Engineer: What is the target?

Analyst: SdhE, a small bacterial assembly factor that helps attach FAD to succinate dehydrogenase. The binder is a nanobody.

Engineer: Here are the sequences, each numbered straight through, with no antibody numbering scheme.

Target: MPQPETSERRKRLLHRSRYRGCLEADILLGRFAAAHLPAFDDRLLDQFEALLEEPDVDILAWVTGRLPVPARHDNDVMHLLRRFRPAG

Starting nanobody: EVQLVESGGGQVETGGSLRLSCQASGSLDDISLVAWFRQRPGKEREFVATIMIESGRTTYGSSVKGRFTISRDNAKSTVYLQMNSLKPEDTAVYYCYAVLPDGPSWGQGTQVTVSS

Computed backbone of the complex, before any changes:
Amino acid sequence: MPQPETSERRKRLLHRSRYRGCLEADILLGRFAAAHLPAFDDRLLDQFEALLEEPDVDILAWVTGRLPVPARHDNDVMHLLRRFRPAG
Amino acid sequence: EVQLVESGGGQVETGGSLRLSCQASGSLDDISLVAWFRQRPGKEREFVATIMIESGRTTYGSSVKGRFTISRDNAKSTVYLQMNSLKPEDTAVYYCYAVLPDGPSWGQGTQVTVSS
């Protein structure tokens, strides 16, 4: 296959996105990852991975605009995530 | 819902060029990114290129970098893949992929055949 460790990295990040233990975060981040990760390069995967290290309550507050986005996450992934609203 | 229609595929000689188009049924404003994937004979679908619609930032698969260029025309609701210096291994069905707030959409695919 022409996609070696990046394909496995995408699978791990998708799993981490779907199974966080917070229903709202699981749905948002899981659906976001399923739709976006196939089209991400390593730079965007780095940004997404760094975001997943943050607590779900902070991620959700940044996405909804209840708290300002910190400079370390003011990037393409955060922009894409804030525009994303899964059906339902 | 959005519909994606690919066009521009066909047969071309090694070293030649083709431009693929992916036209969306509505405005690109609702699309966060558009990507091209391809499926070579006997292989799984693989990533080719991405454009993030709002910023215009692009990324490319290693096998096409330097030869392929992804771009967009917002007025025509269209994303392009300019393919230069084509090789027989570029022969594939090329698929347009778009991500909207409510999920992704795939086009039907367009065949590209590169002859020696």
């Amino acid at each position: 296959m022409p996609q070696p460790e990046t394909s496995e990295r995408r699978k791990r990040l998708l799993h981490r996105s779907r199974y966080r233990g917070c229903l709202e975060a699981d749905i948002l981040l899981g659906r976001f990852a399923a739709a976006h990760l196939p089209a991400f390069d390593d730079r965007l995967l780095d940004q997404f991975e760094a975001l997943l290290e943050e607590p779900d309550v902070d991620i959700l507050a940044w996405v909804t605009g209840r708290l300002p986005v910190p400079a370390r996450h003011d990037n393409d992934v955060m922009h894409l995530l804030r525009r994303f609203r899964p059906a339902g | 819902e959005v519909q994606l229609v690919e066009s521009g595929g066909g047969q071309v000689e090694t070293g030649g060029s083709l431009r693929l188009s992916c036209q969306a049924s509505g405005s690109l404003d609702d699309i966060s990114l558009v990507a091209w994937f391809r499926q070579r004979p006997g292989k799984e679908r693989e990533f080719v290129a991405t454009i993030m619609i709002e910023s215009g930032r692009t990324t490319y698969g290693s096998s096409v970098k330097g030869r392929f260029t992804i771009s967009r025309d917002n007025a025509k609701s269209t994303v392009y893949l300019q393919m230069n210096s084509l090789k027989p291994e570029d022969t594939a069905v090329y698929y347009c992929y778009a991500v909207l707030p409510d999920g992704p959409s795939w086009g039907q695919g367009t065949q590209v055949t590169v002859s020696s």

Where is the site?

Analyst: It spans the target's helical and loop residues from Ala34 to Leu44 and from Asp76 to Pro86. All structures and outcomes here come from a structural model, so they are plausible but untested predictions.

Engineer: What does the nanobody change Ser32→Asp do in CDR1?

Analyst: Computed binding goes up, and this design becomes the parent, the best so far, on which further changes are built. Serine hydrogen-bonds to the target's His36. Aspartate instead lies against the target's Leu80 and Arg83 and forms a salt bridge with that arginine. The charge pairing probably outweighs the losses, which include binder Asp29's backbone hydrogen bond to Arg83.

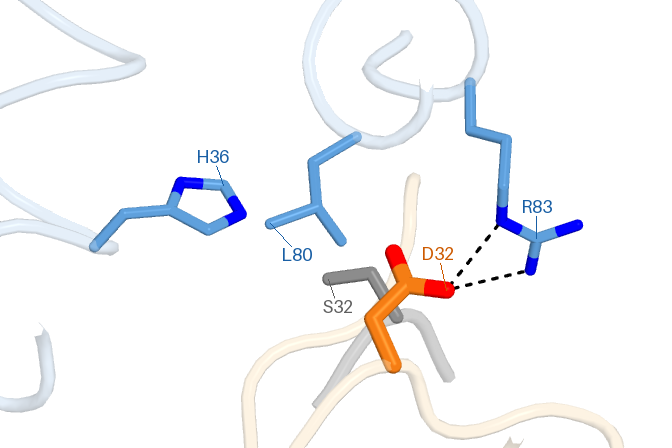
Ser32→Asp with target His36, Leu80 and Arg83, showing the old side chain in gray, the new one in orange and target residues in blue. In every panel, a dashed line is a polar contact in that particular model; the description keeps to bonds found in a majority of the models.

Engineer: And Glu54→His + Leu100→Asp, in CDR2 and CDR3?

Analyst: The pair ranks higher and is carried forward. Glutamate's hydrogen bond to the target's His79 gives way to contact between the two histidines. Position 100 only grazes the target's Phe84 with either side chain. That makes His54 the likelier contributor, but neither change is tested alone.

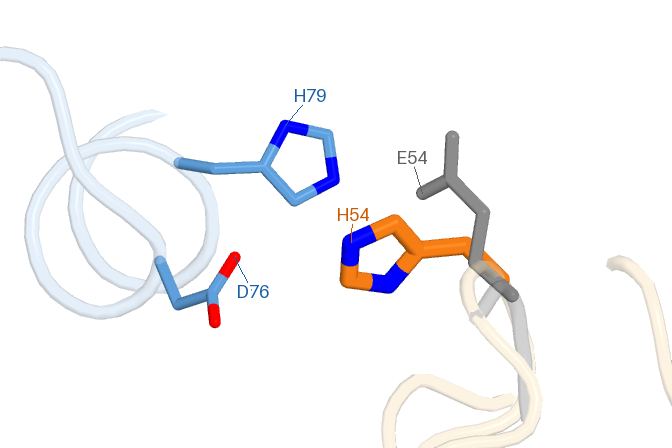
Glu54→His with target Asp76 and His79.

Engineer: What about Asp102→Tyr in CDR3?

Analyst: Computed binding holds level, so the parent stays. Aspartate hardly reaches the target's Arg85, while tyrosine rests against it. Aromatic rings often pair well with arginine, but the added contact brings no evident benefit here.

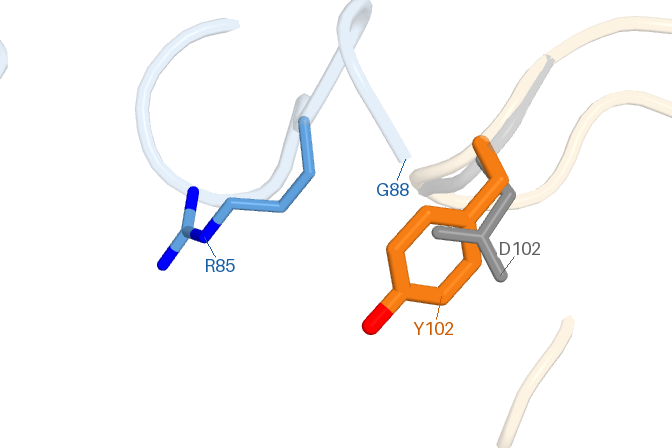
Asp102→Tyr with target Arg85 and Gly88.

Engineer: How does Gly103→Lys fare, next along that loop?

Analyst: It is predicted to impair binding and is dropped. Glycine brushes the target's Phe84, whereas lysine finds no lasting partner. So faint a contact hardly explains the decline. The loop may need glycine's backbone freedom.

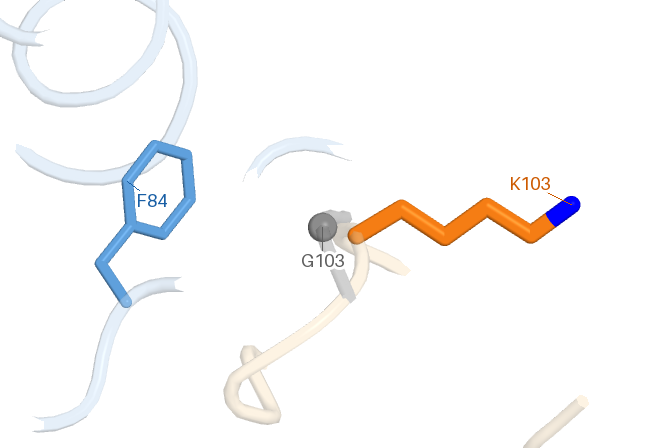
Gly103→Lys with target Phe84.

Engineer: And Pro101→Leu, also in CDR3?

Analyst: That design ranks far lower and is discarded. Proline sits against the target's Arg83, and its backbone hydrogen-bonds to that of Arg85. Leucine only skims both. Binder Asp32 also loses its close fit against Arg83, and new hydrogen bonds elsewhere fail to compensate. Proline's ring restricts the backbone, which may hold the loop in a suitable shape.

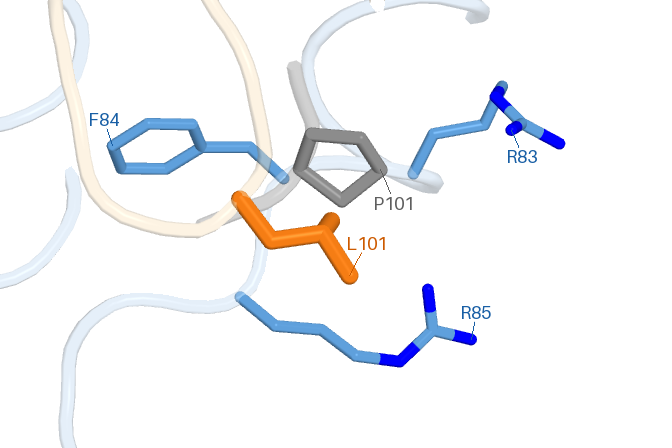
Pro101→Leu with target Arg83, Phe84 and Arg85.

Engineer: What happens with Arg57→Tyr + Asp102→Tyr, in CDR2 and CDR3?

Analyst: The ranking is about the same, and the parent is retained. Arg57 lies against the target's Arg43, putting positive charges together. Tyr57 removes that pairing, hydrogen-bonds to the target's Asp41 and Arg43, and reaches Leu44. Tyr102 again meets Arg85. The contacts look more favorable, so they don't explain the flat result.

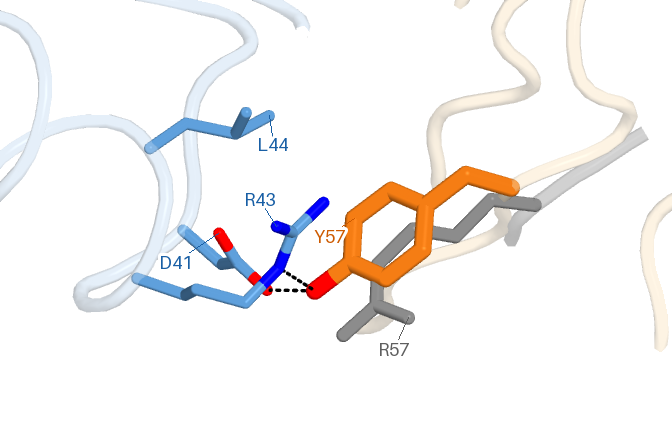
Arg57→Tyr with target Asp41, Arg43 and Leu44.

Engineer: How about Asp100→Glu + Pro101→Gly in CDR3?

Analyst: Computed binding goes down sharply, so neither is kept. Glu100 loses aspartate's faint touch on the target's Phe84. Gly101 gives up both the close contact with Arg83 and the backbone bond to Arg85. Given the leucine result, losing proline is the likelier cause, though this design cannot separate the two changes.

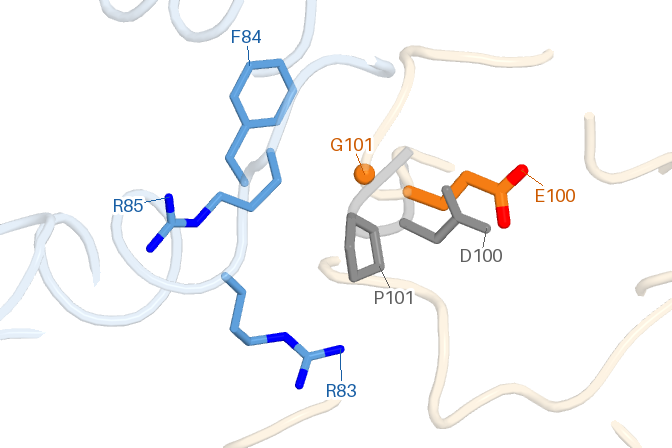
Asp100→Glu + Pro101→Gly with target Arg83, Phe84 and Arg85.

Engineer: What does Pro101→Glu do by itself?

Analyst: It is predicted to destabilize the complex greatly, and proline stays. Glutamate preserves the backbone bond to the target's Arg85 and lies along that residue, but loses the contact with Arg83. The hydrogen bond alone is evidently insufficient. All three replacements lack proline's rigidity and its fit against Arg83, and either could matter.

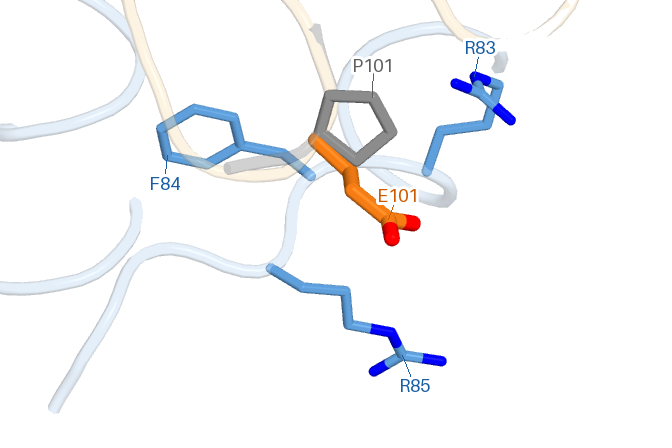
Pro101→Glu with target Arg83, Phe84 and Arg85.

Engineer: And Leu33→Asn + Gly103→Leu, in CDR1 and CDR3?

Analyst: Together they rank much lower and are set aside. Leu33 makes a nonpolar contact with the target's Ala39, while polar asparagine only brushes Ala39 and His36. Binder Thr50 also loses its hydrogen bond to the Ala39 backbone. Leu103, like lysine there, finds no stable contact. Either change could be responsible, or both.

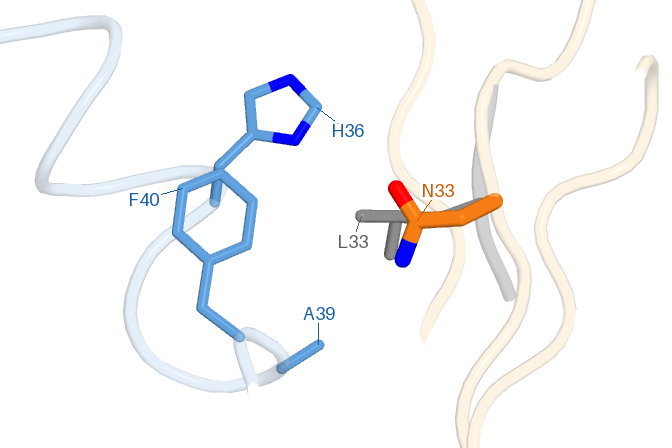
Leu33→Asn with target His36, Ala39 and Phe40.

Engineer: What if CDR1 is reverted with Asp32→Ser?

Analyst: Computed binding goes down, so aspartate remains. Serine recovers its hydrogen bond to the target's His36 but gives up Leu80 and the Arg83 salt bridge. Binder Pro101 also loses its hold on Arg83 and Arg85. This mirrors the first design and suggests that Asp32 helps seat CDR3 too.

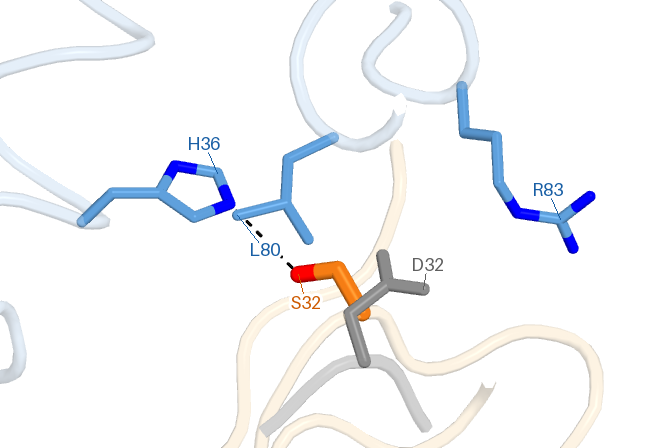
Asp32→Ser with target His36, Leu80 and Arg83.

Engineer: How does Arg57→Gln + Thr59→Lys do in CDR2?

Analyst: The pair is predicted to impair binding, leaving the parent in place. Gln57 replaces the like-charge contact with a hydrogen bond to the target's Arg43, and Lys59 trades threonine's hydrogen bond to Asp41 for a salt bridge. However, binder Thr50 loses its bond to the target's Ala39, and binder His54 loses contact with His79. Those losses may outweigh the local gains.

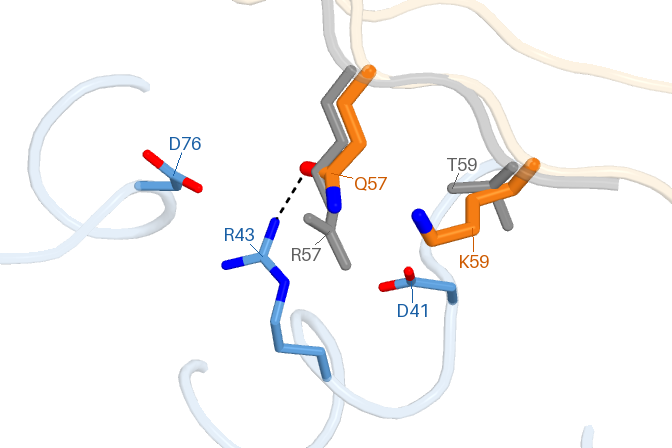
Arg57→Gln + Thr59→Lys with target Asp41, Arg43 and Asp76.

Engineer: What about Met52→Leu + Asp102→Tyr, in CDR2 and CDR3?

Analyst: This design ranks higher and becomes the parent. Methionine touches the target's Leu44 and Leu80, while leucine sits against Leu44 and Asp76. Tyr102 rests on Arg85, and binder Thr59 loses its hydrogen bond to Asp41. Since Tyr102 alone makes no difference, the gain probably comes from Leu52 or the combination. Leucine is less flexible than methionine and may fit this largely nonpolar patch better.

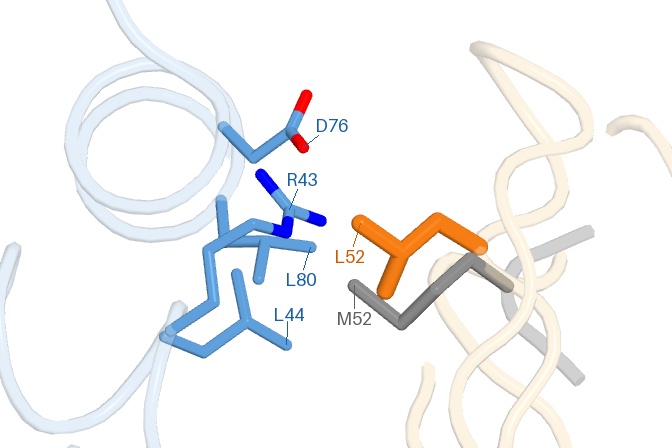
Met52→Leu with target Arg43, Leu44, Asp76 and Leu80.

Engineer: And Leu52→Val + His54→Lys, both in CDR2?

Analyst: They are predicted to destabilize the complex severely and are not kept. The shorter valine still touches the target's Asp76 but no longer reaches Leu44. Lysine keeps contact with the target's His79, though it swaps a ring for a flexible, charged chain. Lost hydrophobic contact is a plausible cause, but the two effects can't be separated.

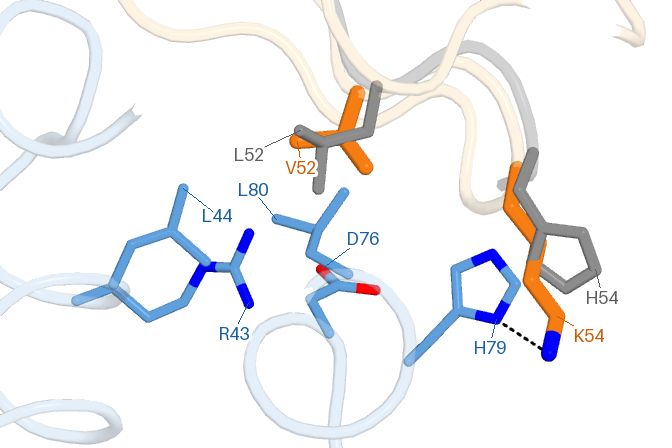
Leu52→Val + His54→Lys with target Arg43, Leu44, Asp76, His79 and Leu80.

Engineer: What does Asp29→Asn do in CDR1?

Analyst: Computed binding is essentially unchanged, as is the parent. Both residues make only glancing contact with the target's Arg83, so the charge at this peripheral position seems to matter little.

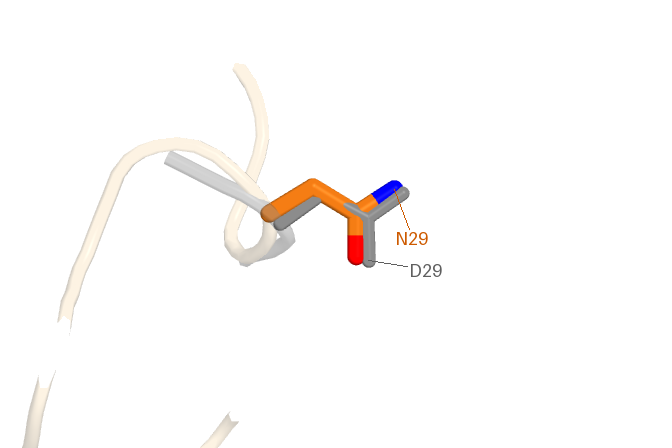
Asp29→Asn, with no target residue near enough to be drawn.

Engineer: How does Arg57→Tyr fare alone on this parent?

Analyst: It is predicted to stabilize the complex and is adopted. Arginine here forms a salt bridge with the target's Asp76 but remains near the positive Arg43. Tyrosine lies across Asp41, Arg43 and Leu44, and hydrogen-bonds to Asp41. Binder Ser55 and Thr59 gain hydrogen bonds to Asp76 and Asp41 respectively, and binder Leu33 reaches the target's Phe40. The earlier design with both tyrosines differs only in having Met52, so the benefit may depend on Leu52.

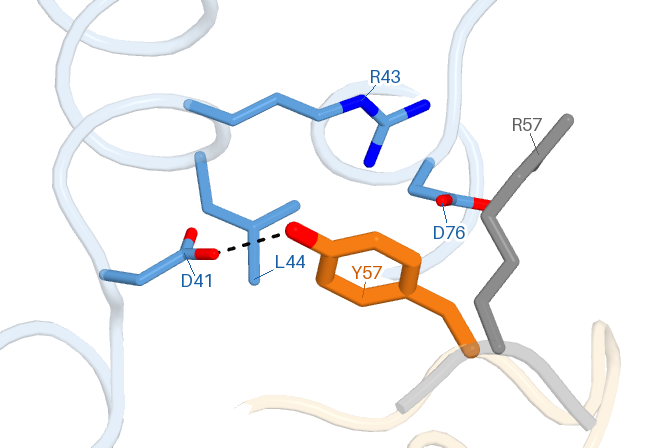
Arg57→Tyr with target Asp41, Arg43, Leu44 and Asp76.

Engineer: And Ser55→Gly in CDR2?

Analyst: The ranking hardly moves, and serine stays. Glycine has no hydroxyl and loses the hydrogen bond to the target's Asp76, while binder His54 shifts its contact from the target's His79 to Arg83. That bond appears dispensable, or the shift makes up for it.

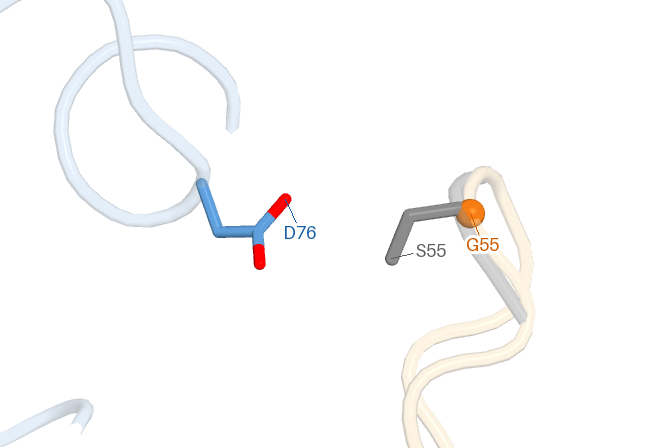
Ser55→Gly with target Asp76.

Engineer: What about Asp100→Ile + Tyr102→Trp in CDR3?

Analyst: Computed binding stays about the same, so the parent stands. Isoleucine, like aspartate, only grazes the target's Phe84, and tryptophan lies against Arg85 as tyrosine does. Neither finds a new partner, and both positions seem tolerant.

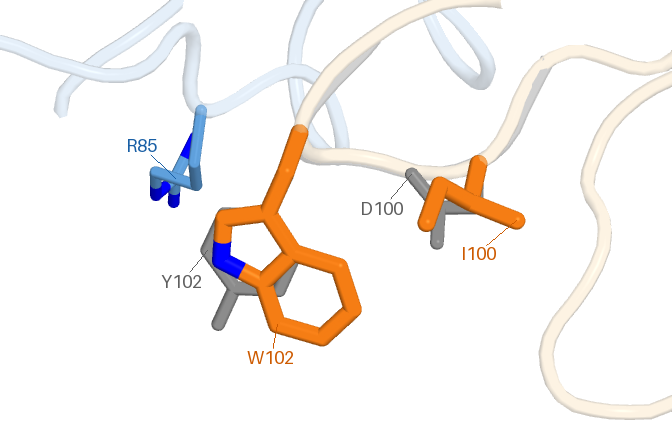
Asp100→Ile + Tyr102→Trp with target Arg85.

Engineer: Which design is best overall?

Analyst: The one carrying Ser32→Asp + Met52→Leu + Glu54→His + Arg57→Tyr + Leu100→Asp + Asp102→Tyr. It ranks far higher than the start, and its interface is predicted with confidence.

Final nanobody: EVQLVESGGGQVETGGSLRLSCQASGSLDDIDLVAWFRQRPGKEREFVATILIHSGYTTYGSSVKGRFTISRDNAKSTVYLQMNSLKPEDTAVYYCYAVDPYGPSWGQGTQVTVSS

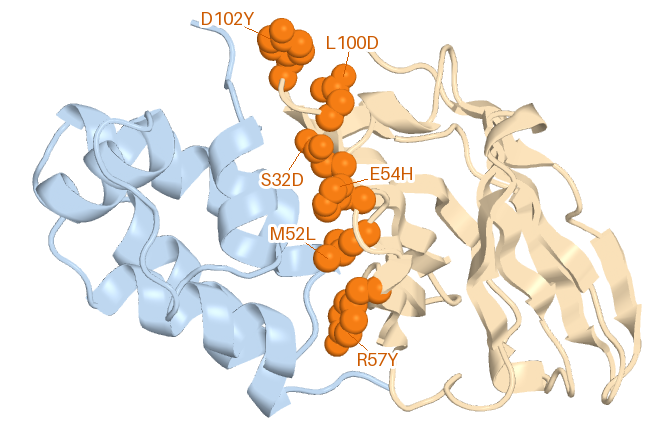
The final complex, with the target in pale blue, the binder in pale orange and side chains that differ from the start as orange spheres.

Engineer: So what does this target want from a binder?

Analyst: The predictions favor an aspartate at binder position 32, paired with the target's Arg83, and a proline at 101, against Arg83 and backbone-bonded to Arg85. In CDR2 they favor leucine at 52, meeting the target's Leu44, Asp76 and Leu80, together with tyrosine at 57 across Asp41, Arg43 and Leu44. Histidine at 54 and threonine at 59 appear to suit the target's His79 and Asp41, on less direct evidence.

The target's stretch from Ala35 to Phe40 takes mostly nonpolar contacts, from binder Leu33, Phe37, Phe47, Val99 and Pro104, while binder Thr50 and Tyr97 hydrogen-bond to its backbone. Of these, only Leu33 is varied.

Binder positions 29, 55, 100 and 102 look permissive. The predictions argue against replacing Pro101, giving up the Asp32 salt bridge or putting a long side chain at 103. Less certainly, they also disfavor a polar residue at 33 or a shorter one at 52.